Binder design against a Weeksellaceae polysaccharide deacetylase

The target is a polysaccharide deacetylase from Weeksellaceae, possibly a single domain of it. The site is built mostly from loops rich in tyrosine and histidine. All structures and effects on binding described here come from computational prediction, not measurement.

Target sequence: MKLNYFFSIVFILILFSCNHEEDTIKGKKIEFRGGVVLTFDDDYVDDWNKANSILAQYNWKATFFVTHFDKLKPQEIQELKNLQNKGNEIAAHGLNHQHTVLFVKENGADSFIKQEINPMLTLMKNDGFNVTNFSYPYGNRTEETDKLLFQHFNFLRGTTYGSEAPNLQNCYYNKSKLIYGLGLDNSYPHFSVPYFLSLLQYAKEQNKVVIFYAHKTVPKASKNYETEFSTLTEICKFVKNNNMKFYTVSDLDKIK

Starting 90-residue minibinder: MFEDFPDFSPEQLQELQKLIEEFMRQVEKASRDGNMDELKQLFMPEGVDDPDLTDTLKAFLKKKLSEANFSPEQIEKVLNSKRFFHDVLS

Predicted structure:
Amino acid sequence: MKLNYFFSIVFILILFSCNHEEDTIKGKKIEFRGGVVLTFDDDYVDDWNKANSILAQYNWKATFFVTHFDKLKPQEIQELKNLQNKGNEIAAHGLNHQHTVLFVKENGADSFIKQEINPMLTLMKNDGFNVTNFSYPYGNRTEETDKLLFQHFNFLRGTTYGSEAPNLQNCYYNKSKLIYGLGLDNSYPHFSVPYFLSLLQYAKEQNKVVIFYAHKTVPKASKNYETEFSTLTEICKFVKNNNMKFYTVSDLDKIK
Amino acid sequence: MFEDFPDFSPEQLQELQKLIEEFMRQVEKASRDGNMDELKQLFMPEGVDDPDLTDTLKAFLKKKLSEANFSPEQIEKVLNSKRFFHDVLS
């Protein structure tokens, strides 16, 4: 009799907990302990695919903001599809990498949408990419260009700068749909792998998500707009070793 | 973008902004027309093999600022401002 009563209580609690736990687990118990958004701009698809070959061991995820989509080779389009199928995000950087602020000033907002946004989105959709996010060519934006582009995109990514102490840096997700990345390229004055890891350490401690951007991924940097595979490897190692999460830009909406 | 130039006059900053816009119009046209390699060679950055857009902007500004009301010291400040080139071309 005591075993059946104990079993009945446990079974009732399991059913009530299971129903509540199932709802909670599906929608309420996804806990994130800090993380990173790695973003890449332009059209360096072959180099990005090489980076993926090196970084896949860390179960990394990234967002690739593409320009000149109409000029990509068929093999490059296939590589972007492969990246998307592995859980990466493919996103928009404008058809011809135009300066958004200058273009809108001189040609108007409607012309920017018609020439830089809609043709790119149509081409990308036709190739199986569901684009929802945009990064500003050259990092230049105004409140006016933000209002325009939020009619077409969910997130907009700008850029930030400098070697601010981790608690003062502007490259953390803060629930805004306007986000800012810190550049990883070797040529940037704030370039320092120890510094980038200090931002990740702060993000772990404060349960924050740090946002970075890069361009061409290379074995050894020799020009502007290059980020070494070793820099990305150190970042991915840190994230993996510290139980932090990789996010695409779209994944940021899932953070409560 | 002009954080490194606190001693430039408002007229000098306006001229620098105008030159940036002039450069960016050429970049935009070259990007649409597929002539980026031709643009990068236009200013012939000496001693630079396979110049990038930053190299090209430096060469453009070196020439244009020398033709405008900027001292050699001010030109050197612009050309050495890594923050400025980051903010223009990031």

The binder's first helix lies along target residues N96 to E106. Binder residues D50 to T54 meet the target's K223 to Y225 loop, and the binder's fifth helix and C-terminus sit among target Y138, Y161 and Y188. All mutations are in the binder, and the starting design is the first lead.

1. The first candidate combines E28W, S31E and D55T, and is predicted to bind far more loosely than the starting design. E28 hydrogen-bonds through its backbone to target Q98 and through its side chain to the backbone of target H99. Tryptophan reaches target L102 but makes neither bond. E31 trades serine's bonds to target H68 and N96 for bonds to H97 and Y138, while T55 gives up only a glancing contact. Binder R32 also lets go of the target, so a disrupted polar network is a plausible cause.

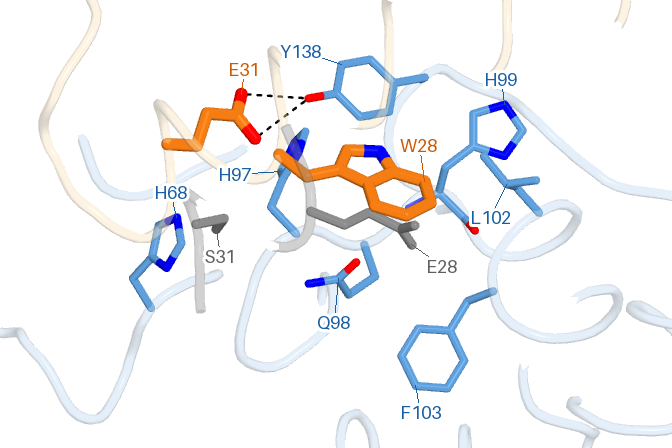
E28W and S31E, with old side chains gray, new ones orange, and target residues including H68, H97, Q98 and H99 blue. The close-ups each come from a single predicted structure, whose polar contacts are dashed; the text follows the consensus of the predictions, so the two can differ.

2. For E28N alone, predicted binding improves greatly, and this candidate becomes the current lead. Asparagine makes the same contacts with target Q98 and H99 as glutamate. Elsewhere, binder D52 and S90 gain packing against target Y225 and T159 respectively, and binder L89 loses its bond to Y225. A shorter, neutral side chain may hold the loop without the cost of burying a charge, but the contacts alone do not explain so large a gain.

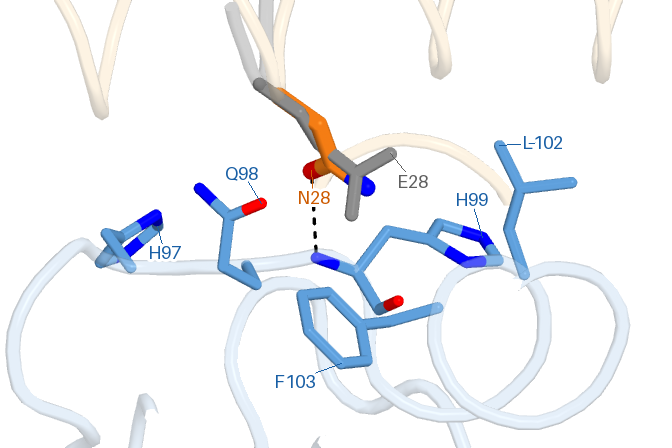
E28N beside target H97, Q98 and H99.

3. Next come V27H, D52L and S90M, and modelled binding worsens sharply. In the current lead, V27 only grazes target Y138, whereas D52 hydrogen-bonds to target N224, and S90 to target Y138 and T159. Leucine and methionine side chains cannot supply those bonds. This candidate cannot be placed reliably on the target, however, so its contacts offer no explanation.

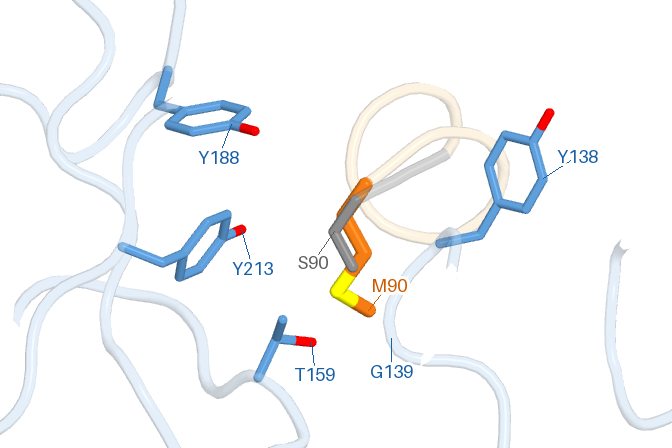
S90M among target Y138, T159, Y188 and Y213.

4. Against the current lead, D49P is predicted to leave binding about the same. Neither aspartate nor proline makes a lasting contact with the target from this loop position. The loop seems to tolerate the stiffer residue without benefiting, and D49 stays.

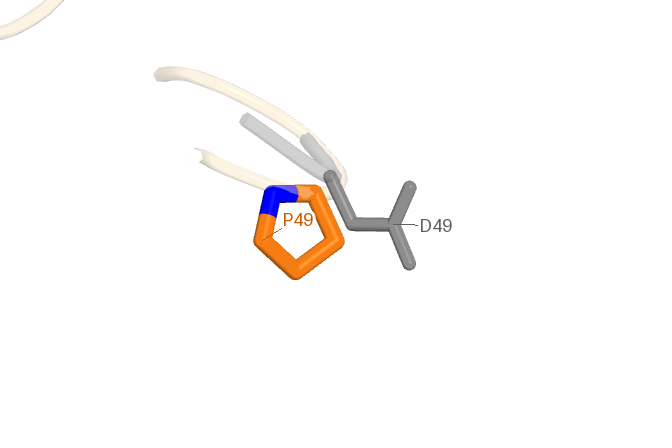
D49P, with no target residue near enough to be drawn.

5. Introduced into the current lead, D52Y is a setback for predicted binding. Aspartate hydrogen-bonds to both the backbone and side chain of target N224 and rests against Y225; tyrosine merely leans on N224. Binder T54 also loses its bond to target Y225, and binder R25 and L89 lose packing. This target loop appears to prefer a compact hydrogen-bond acceptor to a large ring.

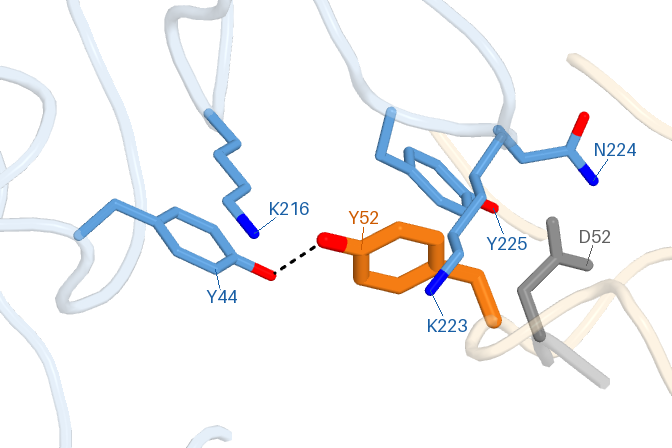
D52Y near target K223, N224 and Y225.

6. Between the current lead and the K62R candidate, the prediction favors neither. Position 62, in the binder's third helix, does not engage the target with either side chain, and the positive charge is conserved. The mutation is not kept.

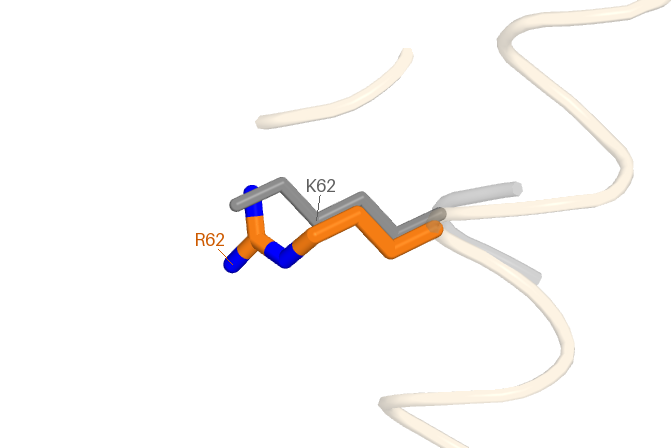
K62R, with no target residue within drawing range.

7. This candidate carries M24F, R32K and A59G, and is computed to bind more tightly, making it the current lead. F24 lies against target H99 and Y138 as methionine does, and its ring may suit those aromatic neighbors. K32 stays against target N96 but hydrogen-bonds to Q115 instead of Q98. Position 59 has no stable target contact before or after. Binder T54 adds a backbone bond to target Y225, while binder R25 loses packing against E106. No single mutation can take the credit.

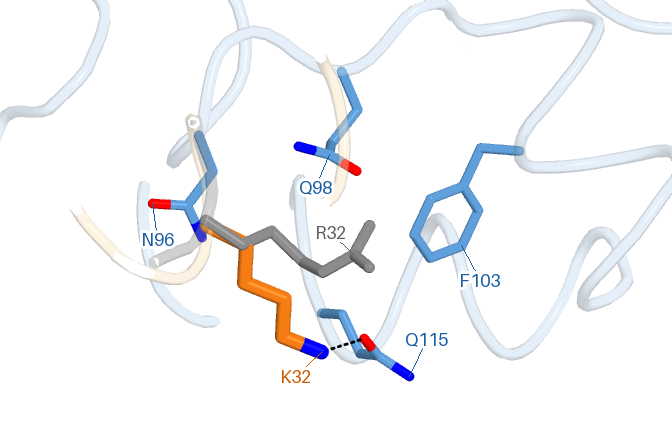
R32K with target N96, Q98, F103 and Q115.

8. With N28Q, D52Y and T54F, binding is expected to deteriorate severely. Glutamine is only a methylene longer than asparagine, yet it loses the bonds to target Q98 and H99 and touches F103. Nearby, binder S31 loses its bonds to target H68 and N96. Y52 finds a hydrogen bond to target Y44 but forfeits those to N224, and F54 drops threonine's bonds to target Y225. Damage to both polar patches probably outweighs the new contacts.

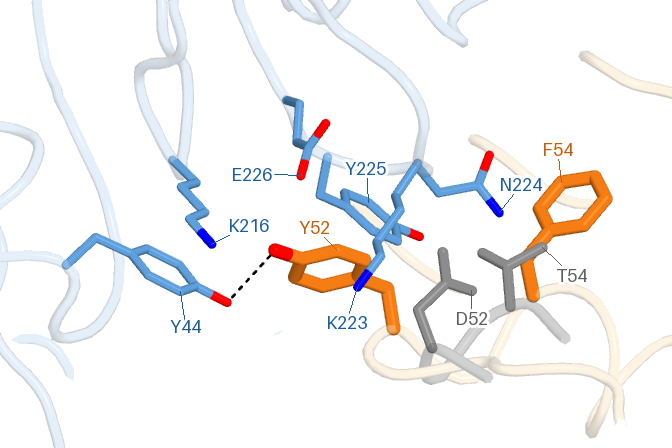
D52Y and T54F near target Y44, N224 and Y225.

9. Here the mutations are F24L, K32R and M44A, and predicted binding holds about level, so the current lead stands. L24 keeps contact with target H99 but not Y138, R32 returns from target Q115 to Q98, and position 44 remains off the interface. Unless the effects cancel, neither phenylalanine at 24 nor lysine at 32 is essential.

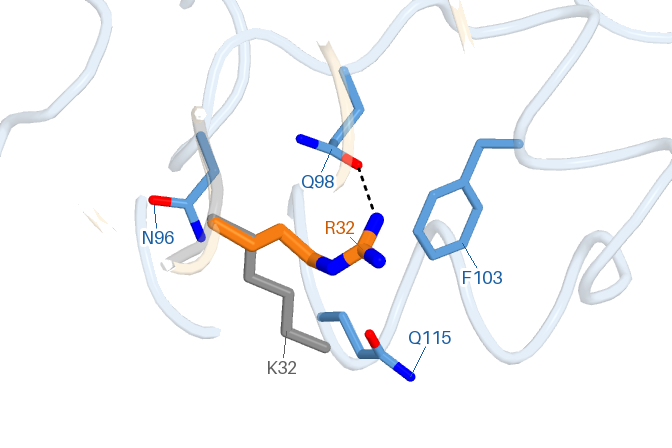
K32R beside target N96, Q98 and Q115.

10. Relative to the current lead, T54Q, H86Y and L89F are predicted to give a poorer binder. Q54 still touches target N224 but loses Y225, and binder D52 loses its bond to the N224 backbone. Y86 exchanges histidine's bond to target Y213 for one to the T160 backbone and spreads onto P189 and H190. F89 keeps target Y138 and adds Y225. The extra aromatic packing apparently fails to repay the lost hydrogen bonds.

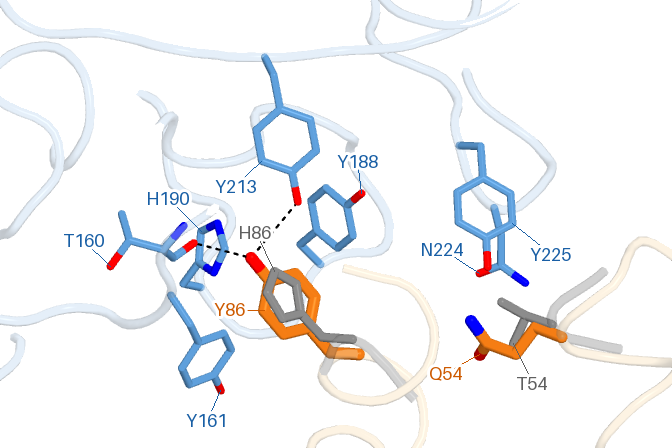
H86Y and T54Q with target T160, Y188, Y213, N224 and Y225.

11. On its own, H86N is a step backward for modelled binding. Asparagine still sits against target Y161 and Y188, but the hydrogen bond to Y213 is gone. With no other contact changing, this suggests that histidine's reach to Y213 matters, perhaps along with the fit of its ring among the tyrosines.

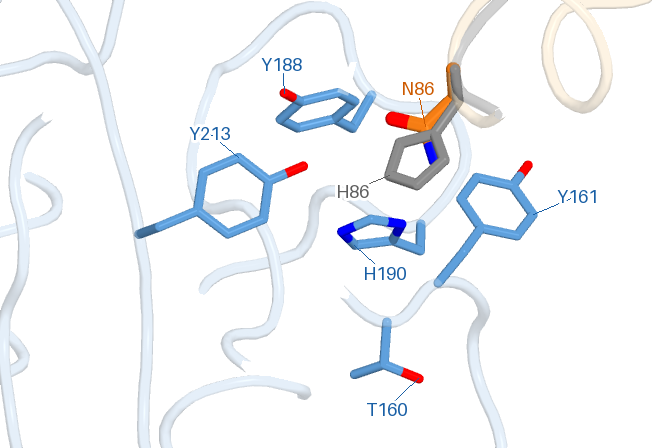
H86N among target Y161, Y188 and Y213.

12. Of the current lead and a candidate with N28I, L53Y and L89V, the better predicted binder is the lead, by a wide margin. I28 touches target Q98, L102 and F103 but makes none of asparagine's hydrogen bonds, and binder S31 releases target H68. Y53 and V89 both retain leucine's contact with target Y138, adding contact with H97 and a backbone bond to Y225 respectively. Binder D52 also loses its bond to the target N224 backbone. Position 28 is the likeliest cause, though it is not isolated.

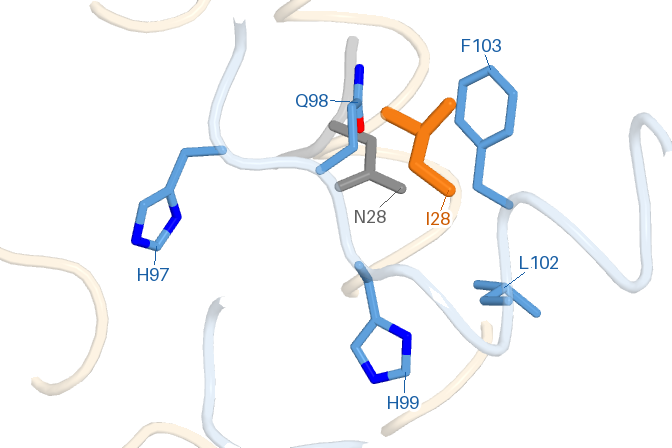
N28I beside target Q98, H99, L102 and F103.

13. The candidate with T54Q, H86Y and S90N is predicted to bind about as tightly as the current lead, which is retained. Q54 again loses target Y225, but Y86 now bonds to target Y213 as well as T160. N90 holds target Y138 and T159 through its backbone, where serine uses its side chain, and adds a bond to Y188. These bonds may explain the contrast with candidate 10, although gaining S90N cannot be separated from omitting L89F.

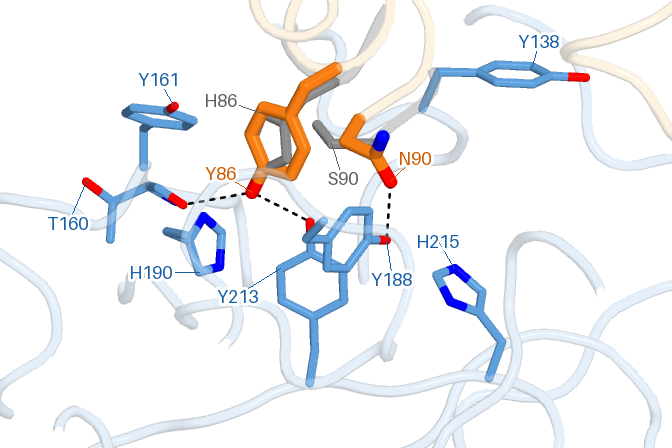
H86Y and S90N among target Y138, T160, Y188 and Y213.

14. For F24L, N28Y and K32R together, computed binding falls steeply. L24 keeps target H99 and Y138 and adds L102. Y28 lies against target Q98 and F103 without asparagine's hydrogen bonds, R32 finds no stable partner, and binder S31 loses target H68. Since F24L and K32R are tolerated in candidate 9, the bulky tyrosine is probably responsible.

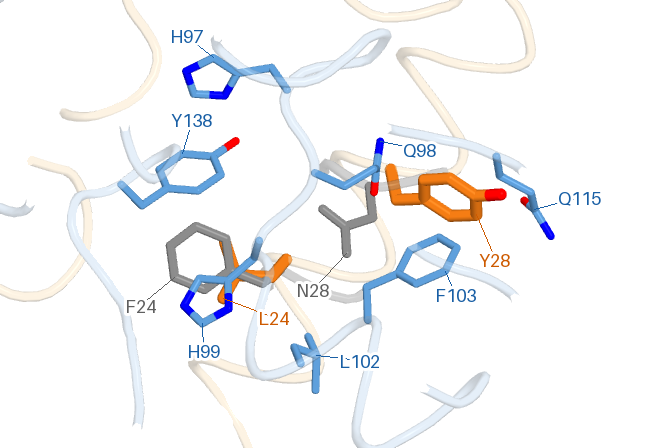
N28Y and F24L near target Q98, H99, F103 and Y138.

The best design overall is candidate 7, which carries E28N from candidate 2 together with M24F, R32K and A59G. It is predicted to bind far better than the starting design, with a confidently modelled interface.

Final sequence: MFEDFPDFSPEQLQELQKLIEEFFRQVNKASKDGNMDELKQLFMPEGVDDPDLTDTLKGFLKKKLSEANFSPEQIEKVLNSKRFFHDVLS

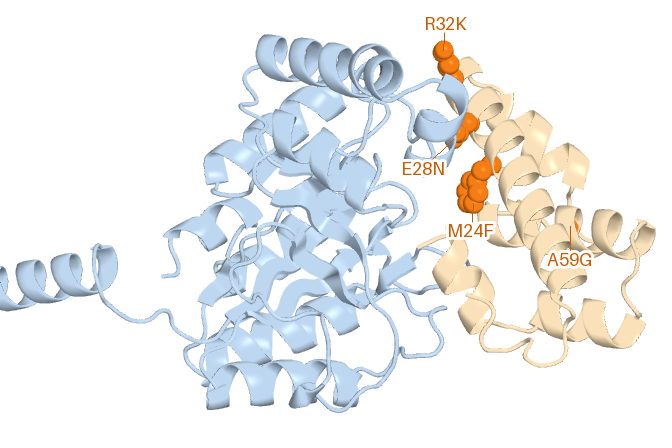
The final complex, with the target pale blue, the binder pale orange and side chains that differ from the start as orange spheres.

Above all, the predictions favor a short, neutral, polar side chain at binder position 28, where asparagine bonds to target Q98 and H99. Glutamate makes those bonds but fares much worse. Every candidate with tryptophan, glutamine, isoleucine or tyrosine there loses them, loses the bond from binder S31 to target H68, and does badly, though always alongside other mutations. The flanking binder positions seem more forgiving, with phenylalanine or leucine at 24 and lysine or arginine at 32.

At target N224 and Y225, the predictions favor small hydrogen-bonding residues: binder D52 and, less certainly, T54. In the target's tyrosine cluster, they favor a ring at binder position 86 that can bond to target Y213, probably supported by a polar residue at binder position 90. Mutations away from the interface, at binder positions 49 and 62, make little difference. The main thing to avoid is trading well-placed hydrogen bonds for hydrophobic or aromatic bulk.